The target is a thermonuclease family protein from Alphaproteobacteria, possibly a single domain of it, and the starting design is a helical minibinder of 87 residues.

Target sequence: MTRALTALGLLLALGASACAQSLRVIDGDTVSVRGEAVRIVGLDAPEIHGRCPAESRLARQAQARLAELLAGGATITRRGRDRYGRGLAIVQDAEGRDVAQVMISEGLARPYDGRGRRAGWC

Starting design: MLKEVLKLFKEYKKEVEKAEKLNFVQQSRFINSIDVYIDEVEEEVPEVYEVFLTIAQSFVNGERDKKKLLKLLEKAIKELEKKIKEQ

A model of the two together, with the target as the first chain:
Amino acid sequence: MTRALTALGLLLALGASACAQSLRVIDGDTVSVRGEAVRIVGLDAPEIHGRCPAESRLARQAQARLAELLAGGATITRRGRDRYGRGLAIVQDAEGRDVAQVMISEGLARPYDGRGRRAGWC
Amino acid sequence: MLKEVLKLFKEYKKEVEKAEKLNFVQQSRFINSIDVYIDEVEEEVPEVYEVFLTIAQSFVNGERDKKKLLKLLEKAIKELEKKIKEQ
């Protein structure tokens, strides 16, 4: 009984550690959640492989800022899948803020409802 | 538009050729880079659109076959080159 509980507790600890390593910021509009690419709803962010150096610089700023926002944890609210099968989600930080709105207010992204052509960053 | 899409495909193909293993971050960024043009690609080069969907969905499904990926990338590149020559 005692040794079985110890082994179970160890397995739970290992599981918790694996979960803690599952969230990664890929860029200003995409995170990896347990190995799944999840697109953040509500914004258009500049691309790391942008059309010009200014876009790429802004994209790195957006990526870094999103990582800062989510460092304290994230709440993922699923909103379906895109045409590629990637998850779509509203993402909130530990303070409950919608990170898309924070990024837009800071000039690191633009509002985007998922439809139509996107304005460039150059 | 078609020339920029072709450039993105060629650059990604080079990254795949150099990589020992397929990289999730590079795959995600490639999808995002093409997604900027995806409605225009669907309209103007539907053959490339279908190949790209196959590639992108294979990433989401966890496919790791580098040789299969390179064949699909080359197919898309050839179709883009063909379409550009027709214009």

Every structure and effect here is computational: a prediction, not an experiment, decides each outcome.

The binder meets the target with its second and third helices. At one end of helix 2, F24 and V25 lie against the target's strands around I26. Farther along, N32 makes hydrogen bonds, and acidic side chains pair with target arginines. Both helices gather around a target loop carrying R83 and Y84.

## F52V

The binder's F52, in helix 3, rests against the target's Y84. Does the F52V mutant bind more tightly or more loosely than the starting design?

Prediction: Much more loosely. Valine still reaches Y84, and the binder's I38 now touches it too, but the binder's E40 loses its salt bridge to the target's R117. A small, branched side chain probably fills this space less well than the phenyl ring.

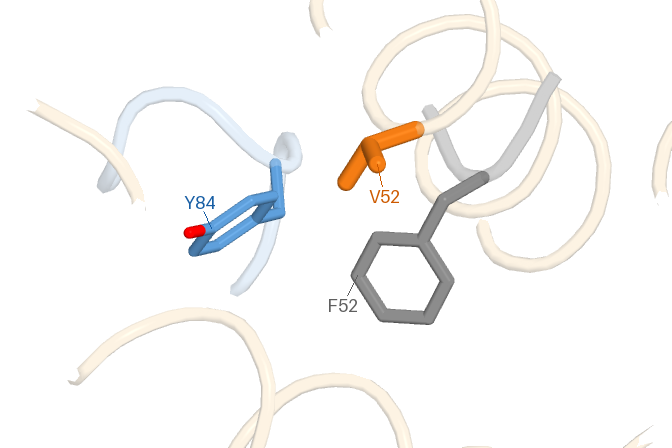
F52V beside the target's Y84, with the old side chain in gray, the new one in orange and target residues in blue. Only one of the repeated predictions is pictured each time, with dashes for its possible hydrogen bonds; the text follows the consensus of the predictions, so the two can differ.

## F24P

In helix 2, the binder's F24 lies across the target's I26, S32, G35 and A37. Does F24P give the target a stronger partner?

Prediction: No, a far weaker one. Proline makes no lasting contact, and the binder's L53 and Q57 lose contacts with the target's R83–Y84 loop. Losing the broad ring is the likely cost, and proline's rigid backbone may add to it.

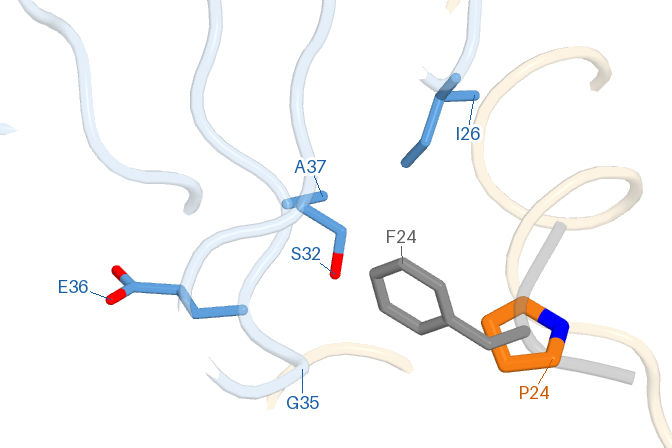
F24P with the target's I26, S32, G35 and A37.

## N32R

The binder's N32, midway along helix 2, hydrogen-bonds to the target's T30 and R86. How would N32R change engagement with the target?

Prediction: It weakens engagement greatly. The mutant cannot be placed reliably on the target, so there are no new contacts to read. A long, positive side chain plausibly fits badly where a short, neutral one sat beside R86.

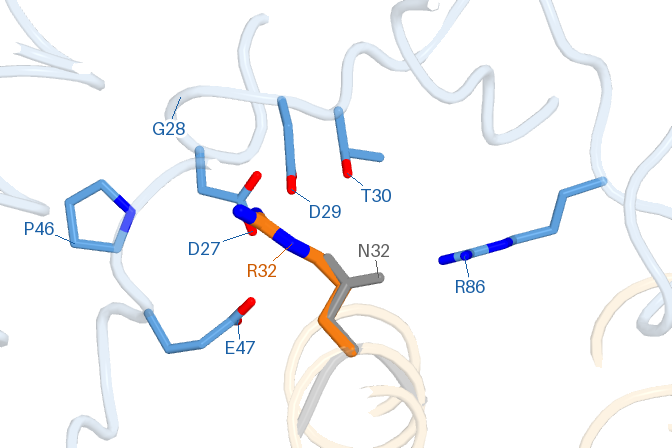
N32R laid onto the earlier design's pose, near the target's D27, T30 and R86.

## D35R

The binder's D35 forms salt bridges with the target's R39 and R118 and hydrogen-bonds to its Y84. Is binding tighter or looser with D35R?

Prediction: Far looser. The arginine finds the target's acidic D29 and E47, but sits close to the positive R39, R86 and R118. The binder's F24 and V25 also slip off the target's I26. Repulsion and the lost aspartate bridges seem to outweigh the new pairings.

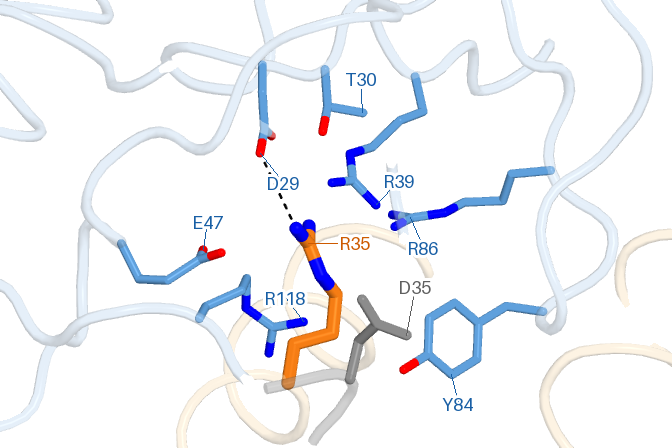
D35R among the target's D29, R39, E47, Y84, R86 and R118.

## F24T

The binder's F24 covers the target's strand surface from I26 to A37. Would F24T make a stronger partner?

Prediction: No, a weaker one. Like proline, threonine fails to hold on to the target. It lacks proline's backbone restriction, so the two mutants together suggest that the large hydrophobic ring itself matters.

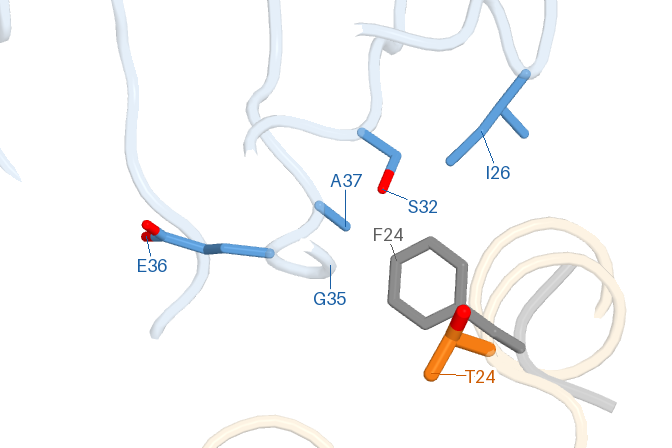
F24T with the target's I26, S32, G35 and A37.

## Q26E

The binder's Q26, in helix 2, has no persistent contact with the target. What does Q26E do to engagement?

Prediction: It strengthens engagement. Glutamate hydrogen-bonds to H49 in a target loop. A carboxylate is a good acceptor for histidine, and negative charge may suit this arginine-rich face generally. Q26E is carried forward into the best design so far.

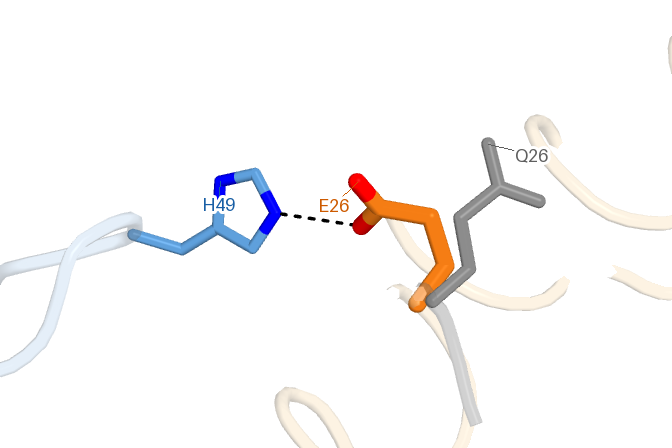
Q26E beside the target's H49.

## E42F

The binder's E42 forms a salt bridge with the target's R83. Does the E42F mutant bind more tightly or more loosely than the best design so far?

Prediction: Neither; it binds about as well. The bridge goes, and phenylalanine finds no regular partner. The bridge may be dispensable because the binder's D39 also pairs with R83. E42 stays.

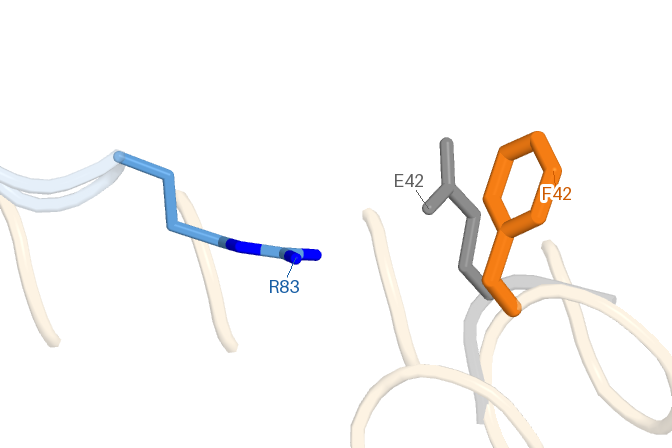
E42F beside the target's R83.

## I38R

The binder's I38, in helix 2, leans against the target's R83. Does the target get a stronger partner with I38R?

Prediction: No, a much weaker one. Arginine still touches R83, but brings positive charge close to it and to the target's R118, which is the likely problem. Contacts shift elsewhere too, and the binder's E26 loses its bond to the target's H49.

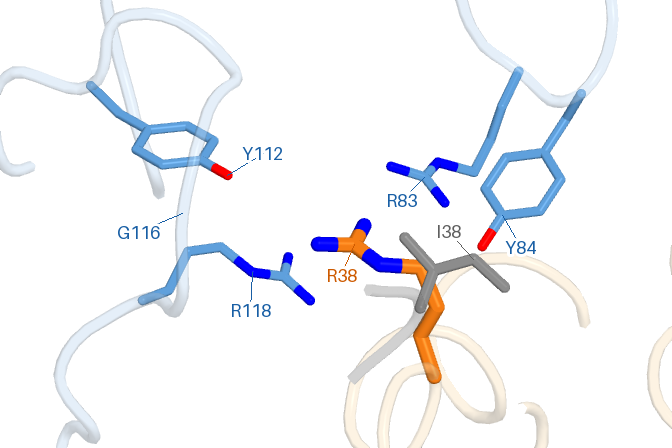
I38R near the target's R83, Y84 and R118.

## R29A

In the best design so far, the binder's R29 hydrogen-bonds to the backbone of the target's I26, touches I48 and H49, and forms a salt bridge with D27. How does R29A affect engagement?

Prediction: It weakens engagement sharply. Alanine only grazes H49, and a new hydrogen bond from the binder's N32 to the target's D27 does not compensate. A methyl group is presumably too short to span the gap, and it cannot bond to the I26 backbone.

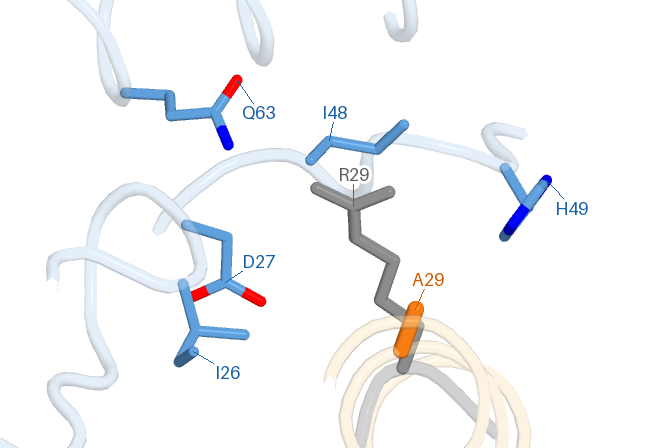
R29A with the target's I26, D27, I48 and H49.

## V36D

The binder's V36, in helix 2, lightly brushes the target's E47 and R118. Does V36D tighten or loosen binding?

Prediction: It loosens binding considerably. Aspartate gains a salt bridge with R118, but the binder's R29 loses its own with the target's D27. The nearby E47 may make a carboxylate unwelcome here, and aspartate is a poor helix former. A new salt bridge is not automatically a net gain.

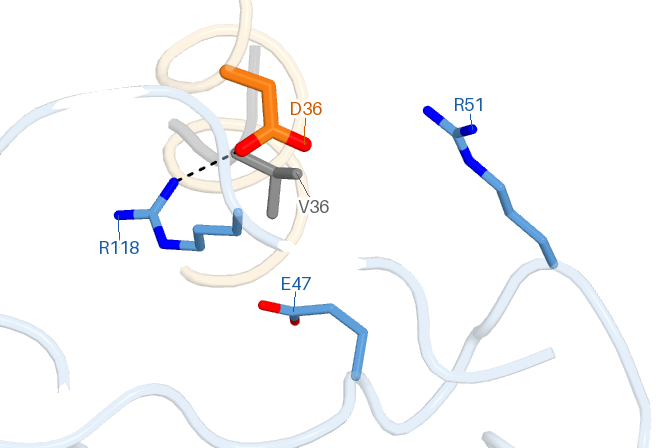
V36D with the target's E47, R51 and R118.

## R29Q

The binder's R29 reaches from the target's I26 backbone and D27 across to I48 and H49. Is the R29Q mutant a stronger partner than the best design so far?

Prediction: Yes, a stronger partner. Glutamine gives up the D27 salt bridge, but keeps the backbone bond and the I48 contact, and hydrogen-bonds to H49. The binder's N32 bonds to D27, while its F24 and V25 pick up the target's G35 and R24, respectively. Taken with alanine, this suggests the position needs reach and hydrogen bonding more than charge. R29Q is carried forward alongside Q26E.

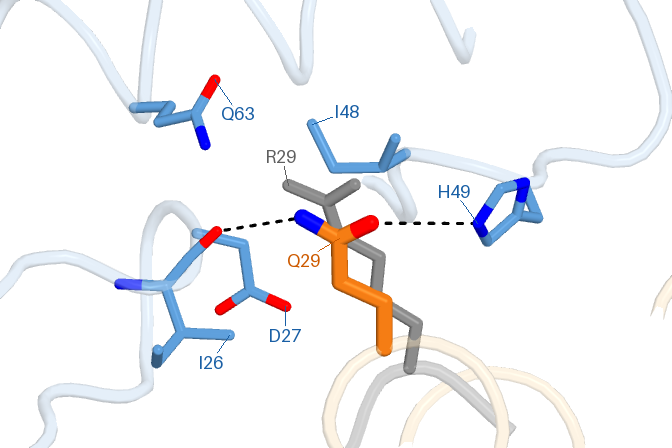
R29Q with the target's I26, D27, I48 and H49.

## V25I

The binder's V25 now nestles against the target's R24 and I26. How would V25I change engagement?

Prediction: It leaves engagement about the same. Isoleucine keeps R24 but not I26, which the binder's S28 now touches. Both valine and isoleucine branch at the beta carbon, which may make the swap tolerable. V25 stays.

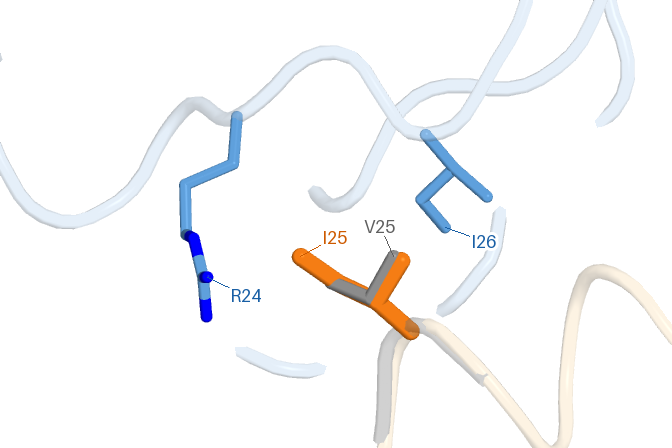
V25I beside the target's R24 and I26.

## F52Y

The ring of the binder's F52 sits against the target's Y84. Does F52Y bind more tightly or more loosely than the best design so far?

Prediction: More loosely. Tyrosine keeps the Y84 contact, but the binder's I38 loses touch with the target's R83. The added hydroxyl makes no hydrogen bond to the target and may crowd a space that phenylalanine already fills.

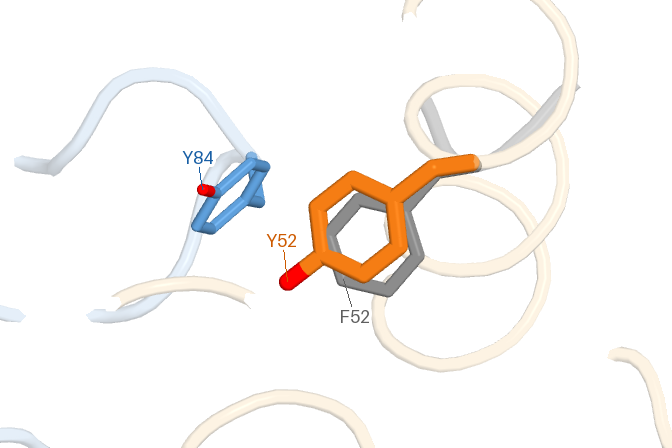
F52Y beside the target's Y84.

## F59I

In the best design so far, F59 in helix 3 touches the target's A37. Does F59I offer the target a stronger partner?

Prediction: No, a weaker one. Isoleucine makes no dependable contact, and the binder's V25 comes away from the target's I26, though the binder's S28 moves onto it. The shorter side chain probably cannot reach the surface that the ring covered.

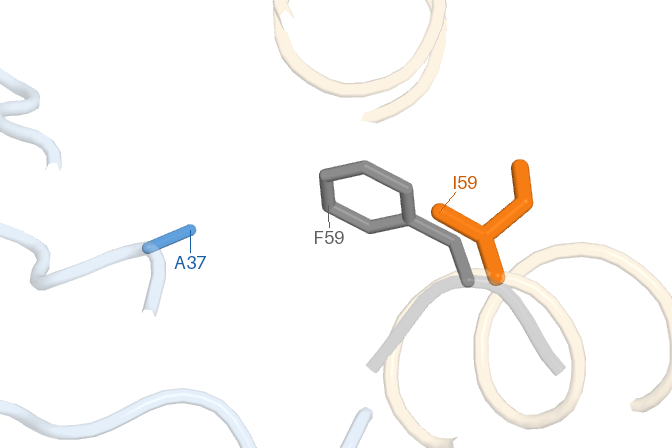
F59I near the target's A37.

## V25L

The binder's V25 sits on the target's R24 and I26. What happens to engagement with V25L?

Prediction: It weakens markedly. Leucine keeps I26 but loses R24. Despite some new contacts elsewhere, the binder's V36, F59 and V60 lose the target's R118, A37 and Y84, respectively. Isoleucine is the same size and was tolerated, so shape is the likelier cause: leucine branches farther out and may shift how the binder sits.

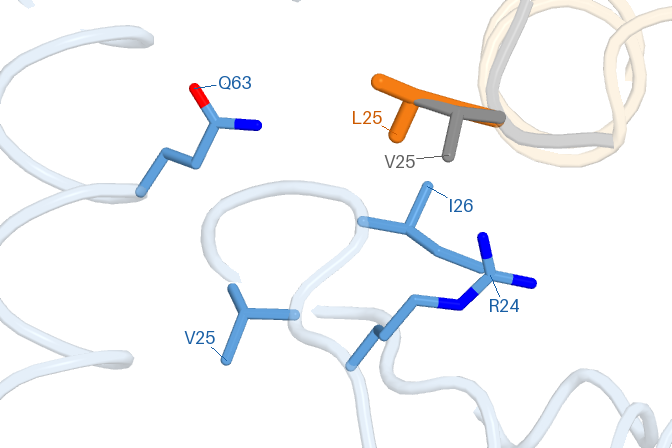
V25L with the target's R24, I26 and Q63.

## F52L

The binder's F52 is one of several helix 3 residues touching the target's Y84. Is binding tighter or looser with F52L?

Prediction: Much looser. Leucine still meets Y84, but the binder's V25 loses the target's R24 and I26, and its V36 loses R118. Valine, tyrosine and leucine all keep the Y84 contact and all fare worse, so that contact alone does not explain the results. Phenylalanine's exact shape may help hold the binder's helices in position.

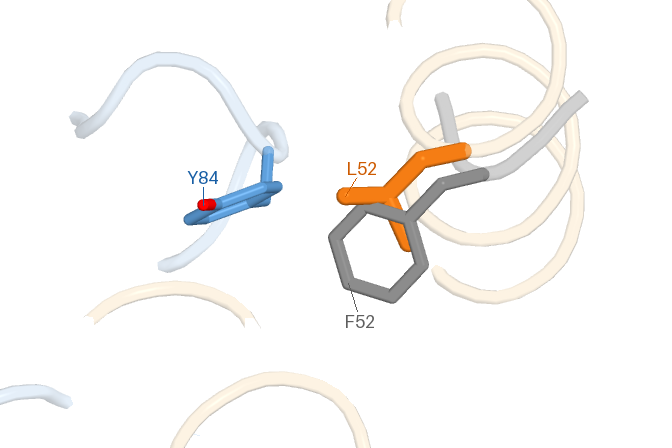
F52L beside the target's Y84.

## N32K

The binder's N32 now hydrogen-bonds to the target's D27, T30 and R86. Would N32K give the target a stronger partner?

Prediction: No, a far weaker one. Lysine trades those bonds for salt bridges with the target's D29, D44 and E47 and a bond to its A45 backbone, ending up near the positive R118. The binder's Q29 also loses its bond to the target's I26 backbone. As with arginine, a long, positive side chain seems a poor substitute for the compact amide.

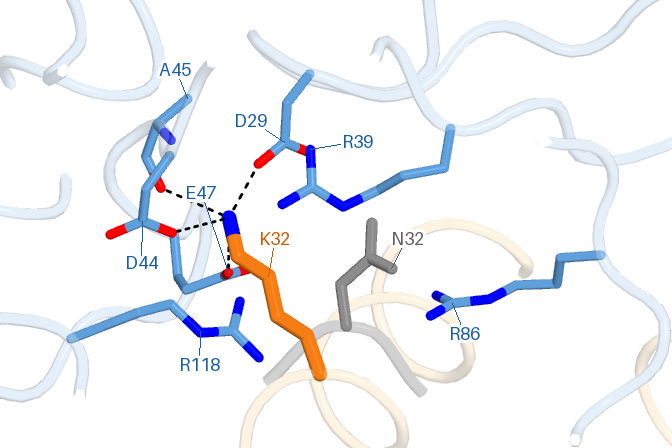
N32K among the target's D29, D44, A45, E47, R86 and R118.

## What this target wants

The best design overall carries Q26E and R29Q. Its modelled interface is confident, and it is predicted to bind far better than the starting design.

Final design: MLKEVLKLFKEYKKEVEKAEKLNFVEQSQFINSIDVYIDEVEEEVPEVYEVFLTIAQSFVNGERDKKKLLKLLEKAIKELEKKIKEQ

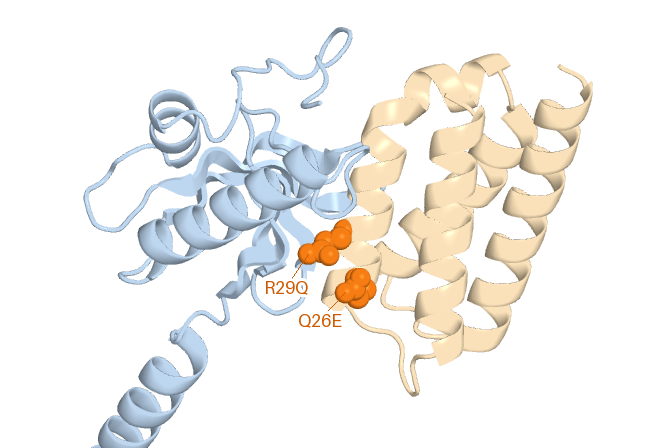
The whole final complex, with the target in pale blue, the binder in pale orange and the side chains that differ from the start as orange spheres.

The predictions favor phenylalanine at binder positions 24 and 59, over the target's strands, and at 52, against its Y84. Smaller side chains fare worse at all of these, and even tyrosine falls short at 52. Position 25 suits valine or isoleucine, but not leucine.

In the polar middle, they favor neutral amides: glutamine at binder position 29, linking the target's I26 backbone to H49, and asparagine at 32, among the target's D27, T30 and R86. Aspartate is preferred at 35, between the target's R39 and R118. Glutamate helps at 26, although its bond to H49 does not persist in the final model, so the reason is uncertain. The salt bridge at 42 appears optional.

The changes to avoid, by these predictions, are positive charge at binder positions 32, 35 and 38, a side chain as short as alanine at 29, and aspartate in place of valine at 36. On this target, new salt bridges repeatedly fail to make up for disturbing side chains that already fit.